# Side-chain substitutions in a nanobody against a PemK/MazF toxin

The target was a PemK/MazF family toxin from a type II toxin-antitoxin system of Bacillaceae.

Target sequence: MKNKRGEIWYLEINGKRRPVVIISNDNMVVELDRLVATVTSQKARNEFDVVLEDWEKAGLTKPSVVRCSKINTVHYKELLYKIGKLQEQDLERVIKTIRSYF

Starting nanobody, numbered sequentially rather than by an antibody scheme: QVQLQESGGGLVQAGGSLRLSCTTSGFTSRFGFISWFRQAPGEEREFVGAIEINGDDTDYADSVKGRFTISRDNAKNTFYLQMNSLKTEDTAVYYCARPIMLDDGDVPFVWGQGTQVTVSS

Predicted starting complex, target first:
Amino acid sequence: MKNKRGEIWYLEINGKRRPVVIISNDNMVVELDRLVATVTSQKARNEFDVVLEDWEKAGLTKPSVVRCSKINTVHYKELLYKIGKLQEQDLERVIKTIRSYF
Amino acid sequence: QVQLQESGGGLVQAGGSLRLSCTTSGFTSRFGFISWFRQAPGEEREFVGAIEINGDDTDYADSVKGRFTISRDNAKNTFYLQMNSLKTEDTAVYYCARPIMLDDGDVPFVWGQGTQVTVSS
Repeated sequence: MKNKRGEIWYLEINGKRRPVVIISNDNMVVELDRLVATVTSQKARNEFDVVLEDWEKAGLTKPSVVRCSKINTVHYKELLYKIGKLQEQDLERVIKTIRSYF
Repeated sequence: QVQLQESGGGLVQAGGSLRLSCTTSGFTSRFGFISWFRQAPGEEREFVGAIEINGDDTDYADSVKGRFTISRDNAKNTFYLQMNSLKTEDTAVYYCARPIMLDDGDVPFVWGQGTQVTVSS
């Protein structure tokens, strides 16, 4: 199954390719849609941004942050190419932070 | 600076086989994915497949599943595209590519120069 939780994909937004991490539960995947959170190389802005410990092992080429307050629903076709996947420790921190946002 | 160089292209008869190579240098990470694309004259670049640089995950376009296999030799920083049961529609320039993240968060591909594959009937 493609587009699993913790995988990092890129999608095109306004002519730029942006990395996102899939946060939706694999067992409740709507066939067409996924929930994603934004990944960025910009600095963390607040307590709902997770600074990735293992960004290199996740397949990213720069120190990166998951913005846990920037959640979007995307159609699976918008997920163009897989970049990598979060290591377990970072995924756990992301999911915990997302829960605390709500 | 990440650089990629394809080689191994050529002329082959339909039904034949060919192996392309992608040699990489300048990587800051041994993680992530290397992808193969192809482009026929007058068409957009088409995804062929991808392989996890340091793991087991692979993905292939439906048009090549069962005929093409991607593999790697990490000691040589080289990725391979084994193309079997070639068809005339496989004729294209083949590129290997790697996404990189820029400072503004854009994730463009870095492309090789390409290698021509021509499949004759």

All structures and changes in binding were predicted by a computational model, and none was measured.

## 1. D106->Y and V107->Y

Both substitutions lay in the binder's CDR3. D106 had rested against target K16 and hydrogen-bonded to the backbone of target R17. V107 had touched target P19 and shared a backbone hydrogen bond with R17.

The pair was predicted to be neutral, so the starting sequence remained the parent, the design on which the next was built. Y107 contacted target Y10, P19, L60 and I83, with hydrogen bonds to Y10 and G59, while Y106 only grazed R17. The new contacts may have offset the lost bonds to R17.

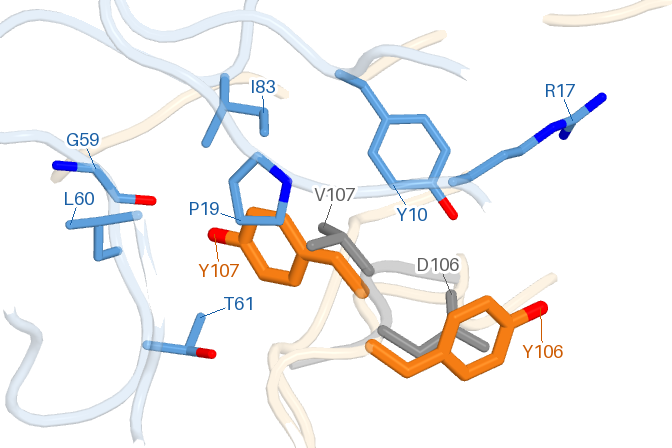
V107->Y and D106->Y near target Y10, R17, P19, L60 and I83, with old side chains gray, new ones orange and target residues blue. In every panel, a dashed line is a polar contact in that particular model; only those that persist from model to model count as bonds in the text.

## 2. P99->N and G105->W

In CDR3, P99 had made slight contact with target T61, and G105 with target R17, R18, P19 and S41.

The calculation disfavored this design, and it was dropped. The binder could not be placed reliably, so no contacts explained the result. Tryptophan may have been too bulky for a glycine site, but neither substitution was tested alone.

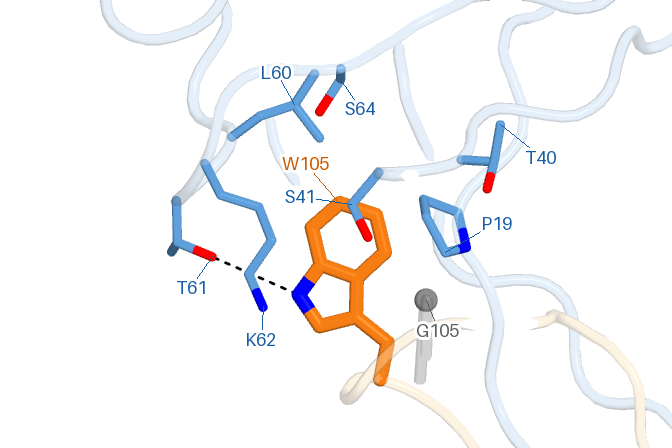
G105->W, shown with target P19, T40, S41, L60 and T61.

## 3. D103->G

D103 in CDR3 had formed a salt bridge with target K62 and backbone hydrogen bonds with target S41 and Q42.

Removing its side chain was predicted to be neutral, and the parent stayed. G103 only brushed S41 and K62. The salt bridge apparently contributed little, as is common where water competes for charged groups.

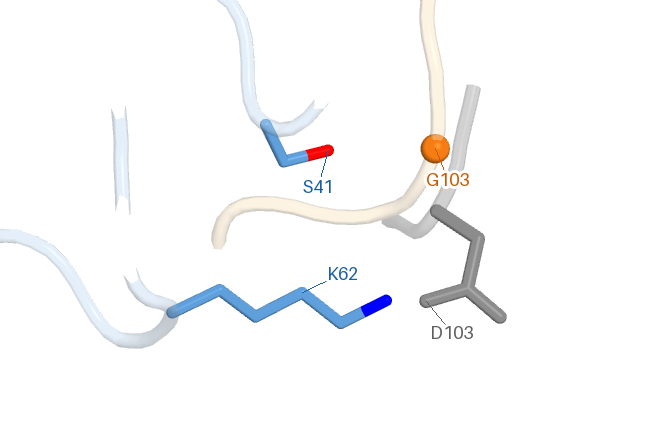
D103->G beside target S41 and K62.

## 4. F31->M

The ring of F31 in CDR1 had lain against E56 and K57 on a target helix.

Methionine was predicted to impair binding and was not kept. The modelled complex was too uncertain to read for contacts. A flat ring may cover the aliphatic parts of glutamate and lysine better than a flexible chain does.

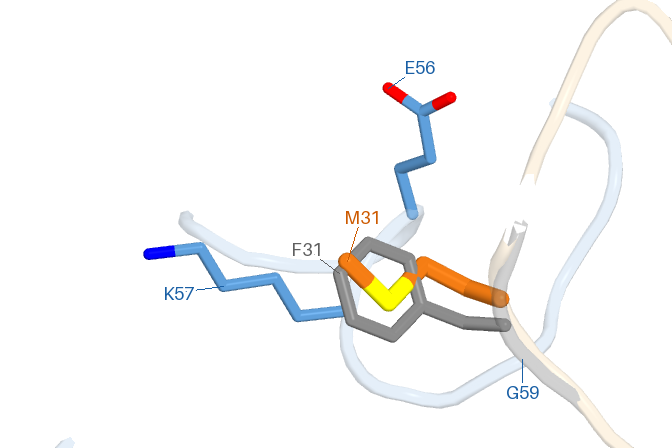
F31->M with target E56, K57 and G59.

## 5. L102->Q

L102 in CDR3 had engaged target S41 through a backbone hydrogen bond.

By the model, the design was about as likely to bind as the parent, which was retained. Q102 made only glancing contact with target S41 and K62, suggesting that the interface did not depend on a hydrophobic side chain here.

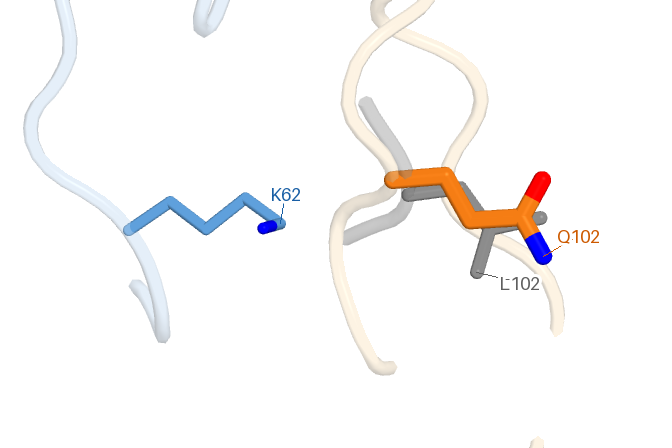
L102->Q near target K62.

## 6. D57->Y and L102->G

D57 in CDR2 had formed a salt bridge with target K82 while sitting near the like charge of target E7. L102 had supplied its backbone bond to target S41.

The calculation showed no clear preference, and the parent stood. Y57 leaned on K82, and G102 had no stable contact. Binder D103 lost its bond to S41, while binder P99 gained contact with target I83. New packing and relief of repulsion may have balanced the lost polar interactions.

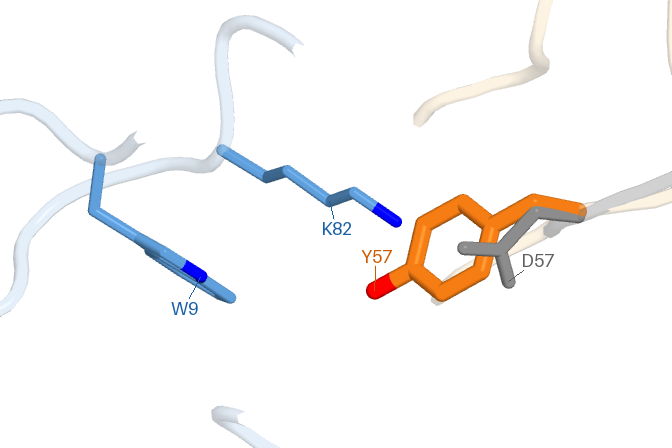
D57->Y with target W9 and K82.

## 7. F31->Q and D57->Y

This design replaced the CDR1 ring that had covered target E56 and K57, along with the CDR2 aspartate that had paired with target K82.

It was less likely to bind, by the model, and was discarded. No dependable binding geometry emerged. Since Y57 had been tolerated in design 6 and M31 disfavored in design 4, loss of the ring was the likelier cause, though it was not isolated here.

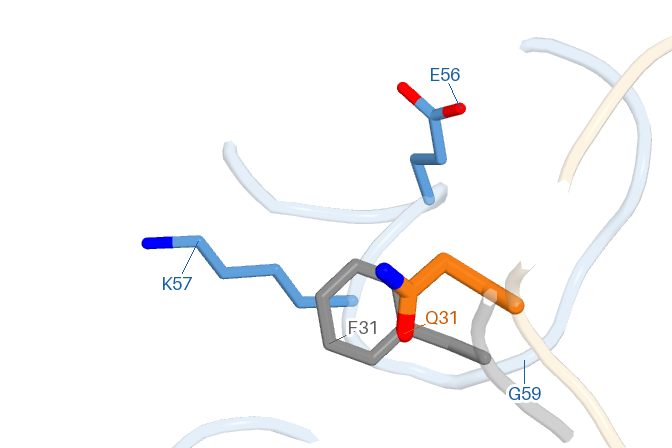
F31->Q with target E56, K57 and G59.

## 8. D106->Y

One substitution from design 1 now appeared alone, removing the aspartate that had touched target K16 and bonded to the R17 backbone.

The predicted effect was neutral, leaving the parent in place. Y106 skimmed target Y10 and R17. Binder F47 lost contact with target Y81, and binder F109 with target Y10. In this parent, the contacts of D106 seemed dispensable.

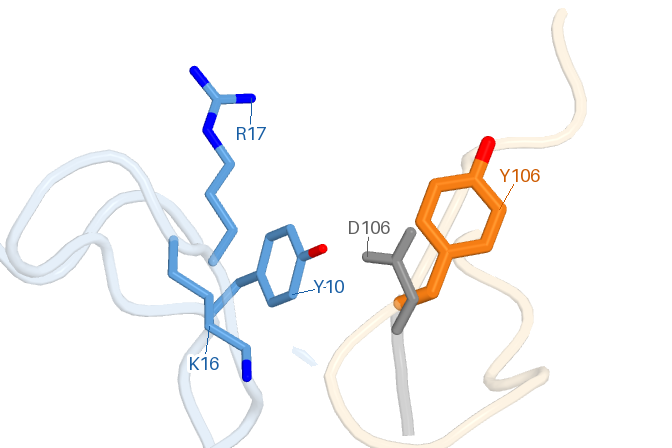
D106->Y near target Y10, K16 and R17.

## 9. V107->F

V107 in CDR3 had sat against target P19, its backbone paired with that of R17 on a target strand.

Phenylalanine was neither favored nor disfavored by the calculation and was not adopted. Much like Y107, it reached target Y10, P19, L60 and I83 and made a backbone hydrogen bond to Y10 instead of R17. An aromatic ring here appeared to trade one set of interactions for another of similar worth.

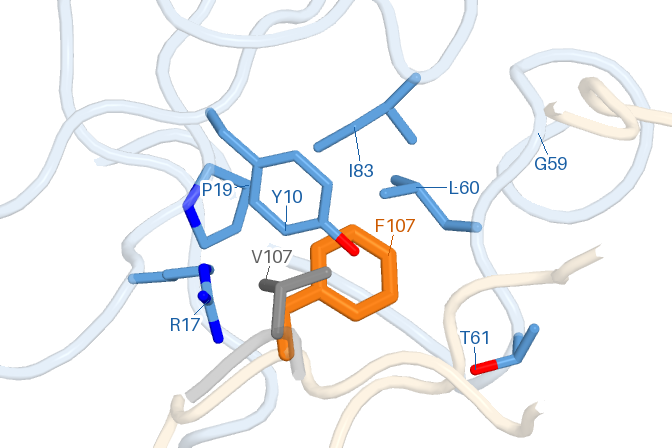
V107->F among target Y10, R17, P19, L60 and I83.

## 10. G32->F and D104->G

G32 in CDR1 had lightly touched target G59 and I83. D104 in CDR3 had made a salt bridge with target K16 and a backbone hydrogen bond with target R18.

The pair was predicted to be deleterious and was set aside. The model gave no trustworthy arrangement of the two proteins. Crowding at position 32 and a loosened CDR3 were both plausible causes.

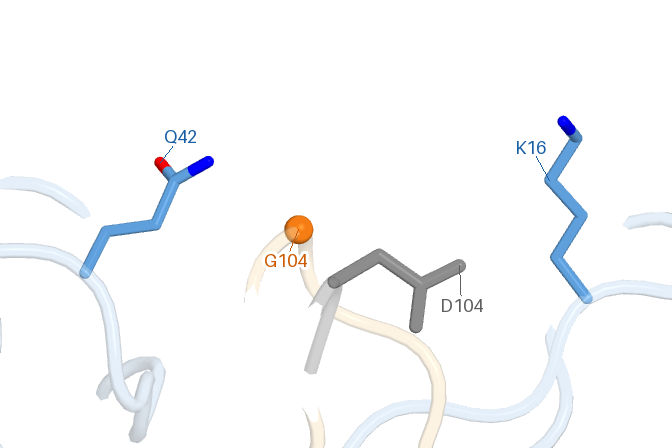
D104->G with target K16 and Q42.

## 11. F31->Y and P99->L

F31 in CDR1 had rested on target E56 and K57, whereas P99 in CDR3 had scarcely reached target T61.

The pair was predicted to improve binding greatly, and this design became the parent. Y31 kept the helix contacts, and L99 settled against Y10 and I83 on the target's strands. Binder F33 lost contact with target G84, and binder F109 with Y10.

Leucine plausibly covered a hydrophobic patch that proline had left open, and removing proline may also have let the loop adjust. The tyrosine hydroxyl may have suited the charged helix surface. Because the substitutions came together, neither could be credited alone.

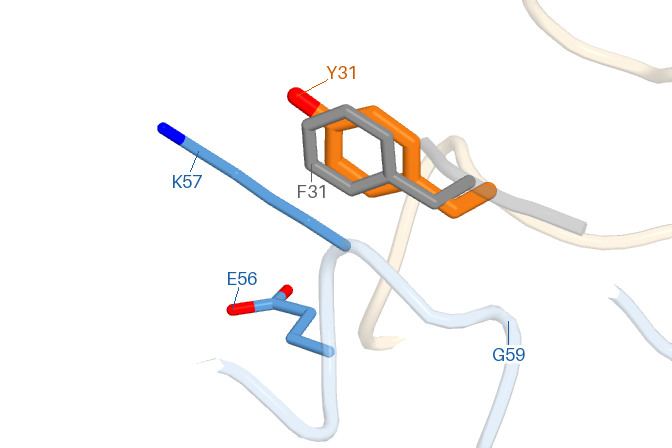
F31->Y with target E56, K57 and G59.

## 12. F109->H

In the new parent, F109 near the end of CDR3 had lain against target Y81.

Histidine was strongly disfavored by the calculation, so F109 stayed. H109 still touched Y81 and even hydrogen-bonded to it, and binder F33 and L99 gained packing. However, binder G105 lost a backbone bond to target S41, and binder D106 and V107 lost their salt bridge and packing, respectively, with target R17. The smaller, more polar ring may have shifted CDR3 at a cost that a local hydrogen bond could not repay.

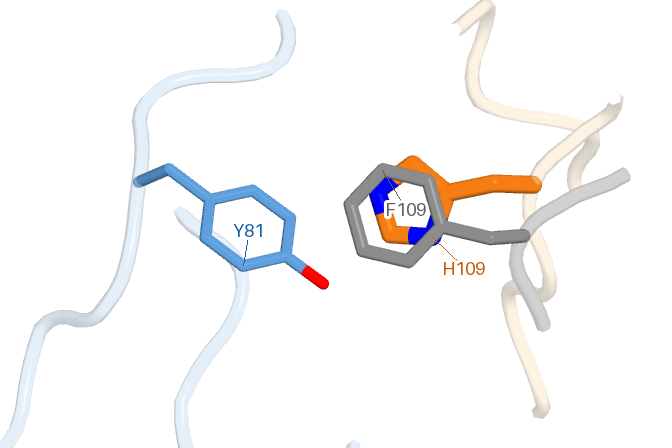
F109->H beside target Y81.

## 13. D106->N

In this parent, unlike the starting design, binder D106 had formed a salt bridge with target R17. Asparagine offered a similar shape without the charge.

The substitution was predicted to impair binding severely and was rejected. N106 made only marginal contact with R17, and binder V107 came away from target R17 and R18. The charge probably held this stretch of CDR3 against the strand. Design 8 had tolerated its removal, but there had been no such salt bridge to lose.

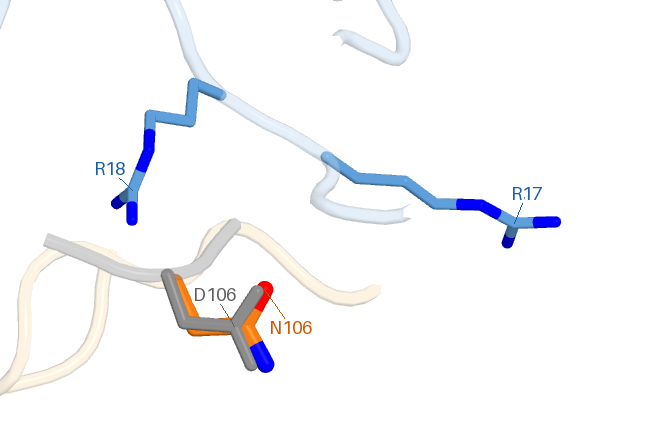
D106->N with target R17 and R18.

## 14. S29->K

S29 in CDR1 had touched target E56 and hydrogen-bonded to it.

Lysine was predicted to be neutral and was not carried forward. K29 formed a salt bridge with E56 and also reached target T61. The cost of desolvating and ordering a long side chain may have cancelled any advantage over serine.

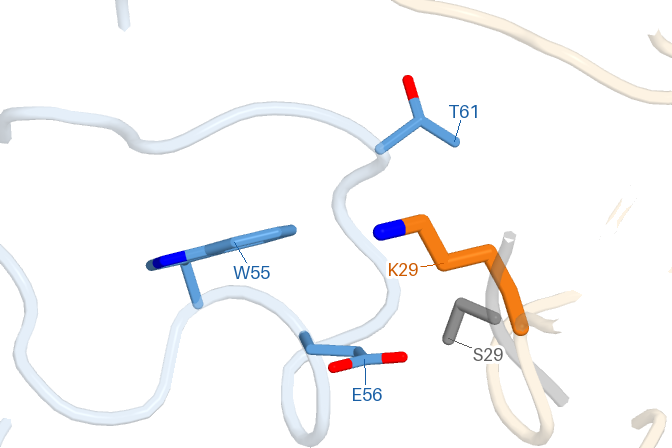
S29->K near target W55, E56 and T61.

## 15. D106->G

This substitution removed the whole CDR3 side chain that had paired with target R17.

By the model, the design was far less likely to bind, and D106 was retained. G106 had no lasting target contact. Binder V107 again separated from target R17 and R18, and binder D103 lost its bond to target S41, although binder M101 gained contact with target T40. As with asparagine, the missing salt bridge was the likely cause, perhaps compounded by glycine's flexibility.

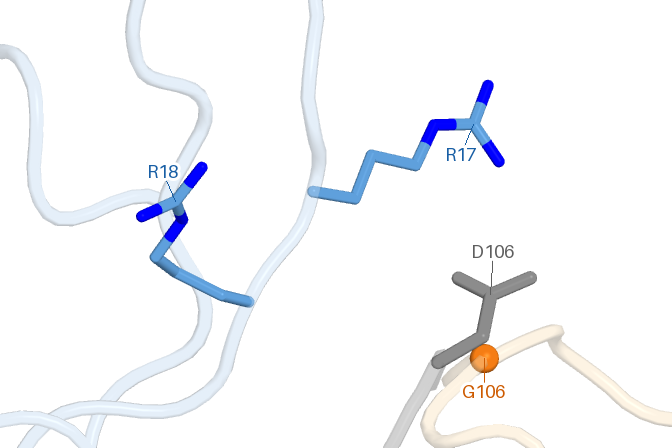
D106->G with target R17 and R18.

## 16. V107->L

In this parent, V107 in CDR3 had contacted target Y10, R17, R18 and P19.

Leucine was predicted to be beneficial, and the design became the new parent. L107 nestled against Y10, R17 and P19 and made a backbone-to-backbone hydrogen bond with R17, while binder G105 gained a backbone bond to R18. The slightly longer aliphatic side chain seemed to fill the site while letting the loop lie along the target strand.

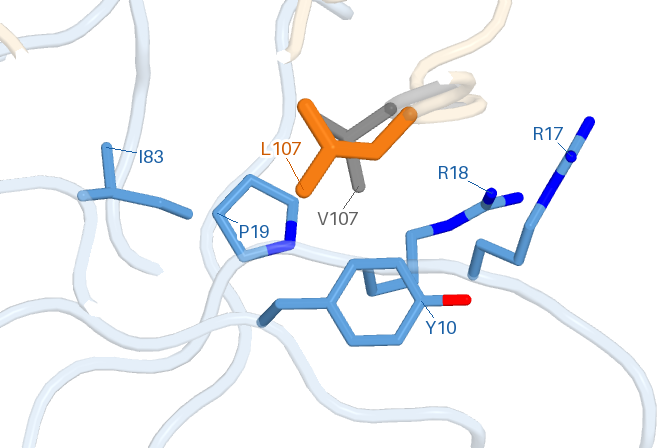
V107->L among target Y10, R17, R18, P19 and I83.

## 17. D104->N and G105->T

Within CDR3, D104 by now had only faint contact with target R18, S41 and Q42. G105 had made backbone hydrogen bonds with R18 and S41.

The pair was predicted to be highly deleterious, and the parent was kept. Both new residues merely grazed target R17. Binder D106 lost its salt bridge to R17, L107 its packing there, and D103 its bond to S41. Branched threonine may not have fitted a conformation open to glycine, although a contribution from N104 could not be excluded.

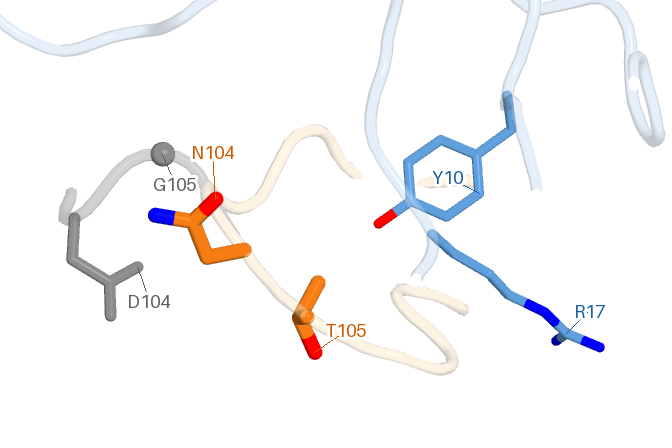
G105->T and D104->N near target Y10 and R17, with the old binder superimposed on the new pose.

## 18. Y31->F and L107->F

Y31 in CDR1 had covered target E56 and K57. L107 in CDR3 had contacted target Y10, R17 and P19 and bonded to the R17 backbone.

The calculation strongly disfavored the pair, and it was not kept. F31 preserved the helix contacts, while F107 touched Y10, P19 and target I83 but left R17. Binder D103 and G105 lost their bonds to target S41, and binder M101 exchanged target P19 for K62. The larger ring may have displaced CDR3, a trade that had cost little in design 9, before the loop's contacts changed. Loss of the Y31 hydroxyl may also have mattered.

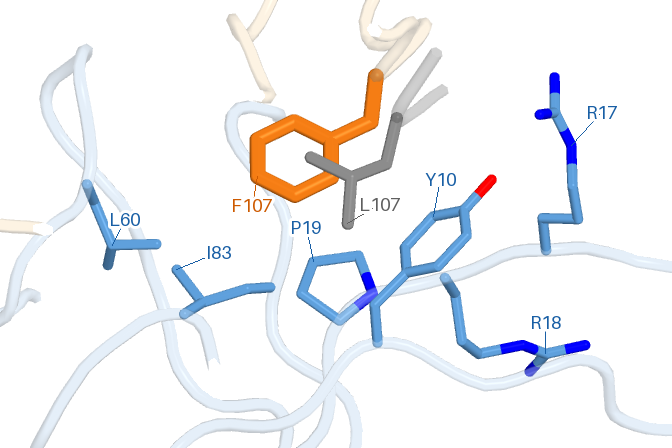
L107->F among target Y10, R17, R18, P19, L60 and I83.

## What the predictions favored

The best design overall was design 16, which carried F31->Y, P99->L and V107->L and was predicted to bind far better than the starting nanobody.

Final sequence: QVQLQESGGGLVQAGGSLRLSCTTSGFTSRYGFISWFRQAPGEEREFVGAIEINGDDTDYADSVKGRFTISRDNAKNTFYLQMNSLKTEDTAVYYCARLIMLDDGDLPFVWGQGTQVTVSS

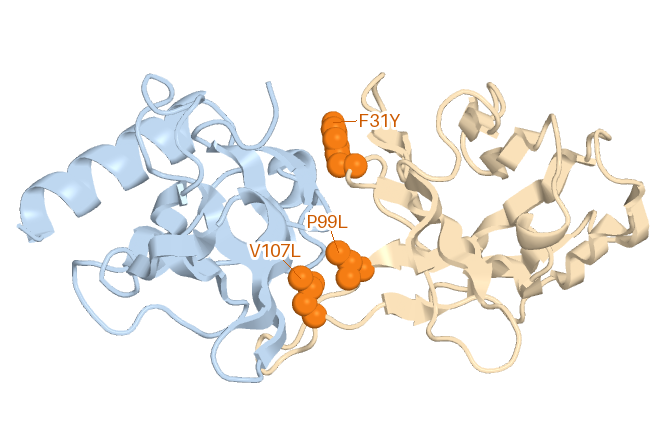
The whole final complex, with the target pale blue, the binder pale orange and side chains that differ from the start as orange spheres.

In this confidently modelled interface, CDR3 carried much of the contact. The predictions favored leucine at binder position 107, against target Y10, R17 and P19, and a negative charge at 106 to pair with R17. They also favored phenylalanine at 109 against target Y81. Leucine at 99, on target Y10 and I83, was favored jointly with tyrosine at 31, on the helix bearing E56 and K57. Glycine at 105 lay close to target R18 and S41, and both designs that replaced it were disfavored, though each carried another substitution.

Other contacts persisted without being tested. Binder F33 met target K82 and I83, framework F37 and F47 met target Y81, binder D59 paired with target K2, and binder M101 lay against target P19, S41 and L60. Binder positions 29, 57, 102 and 103 accepted the substitutions tried without predicted gain.

The predictions argued against a nonaromatic residue at 31, histidine at 109, and loss of the charge at 106 once its salt bridge had formed. Aromatic rings at 107 brought no predicted benefit. Every large predicted loss came with weakened CDR3 contact at target R17, so the model appeared to favor added hydrophobic packing only when the loop also stayed against that strand.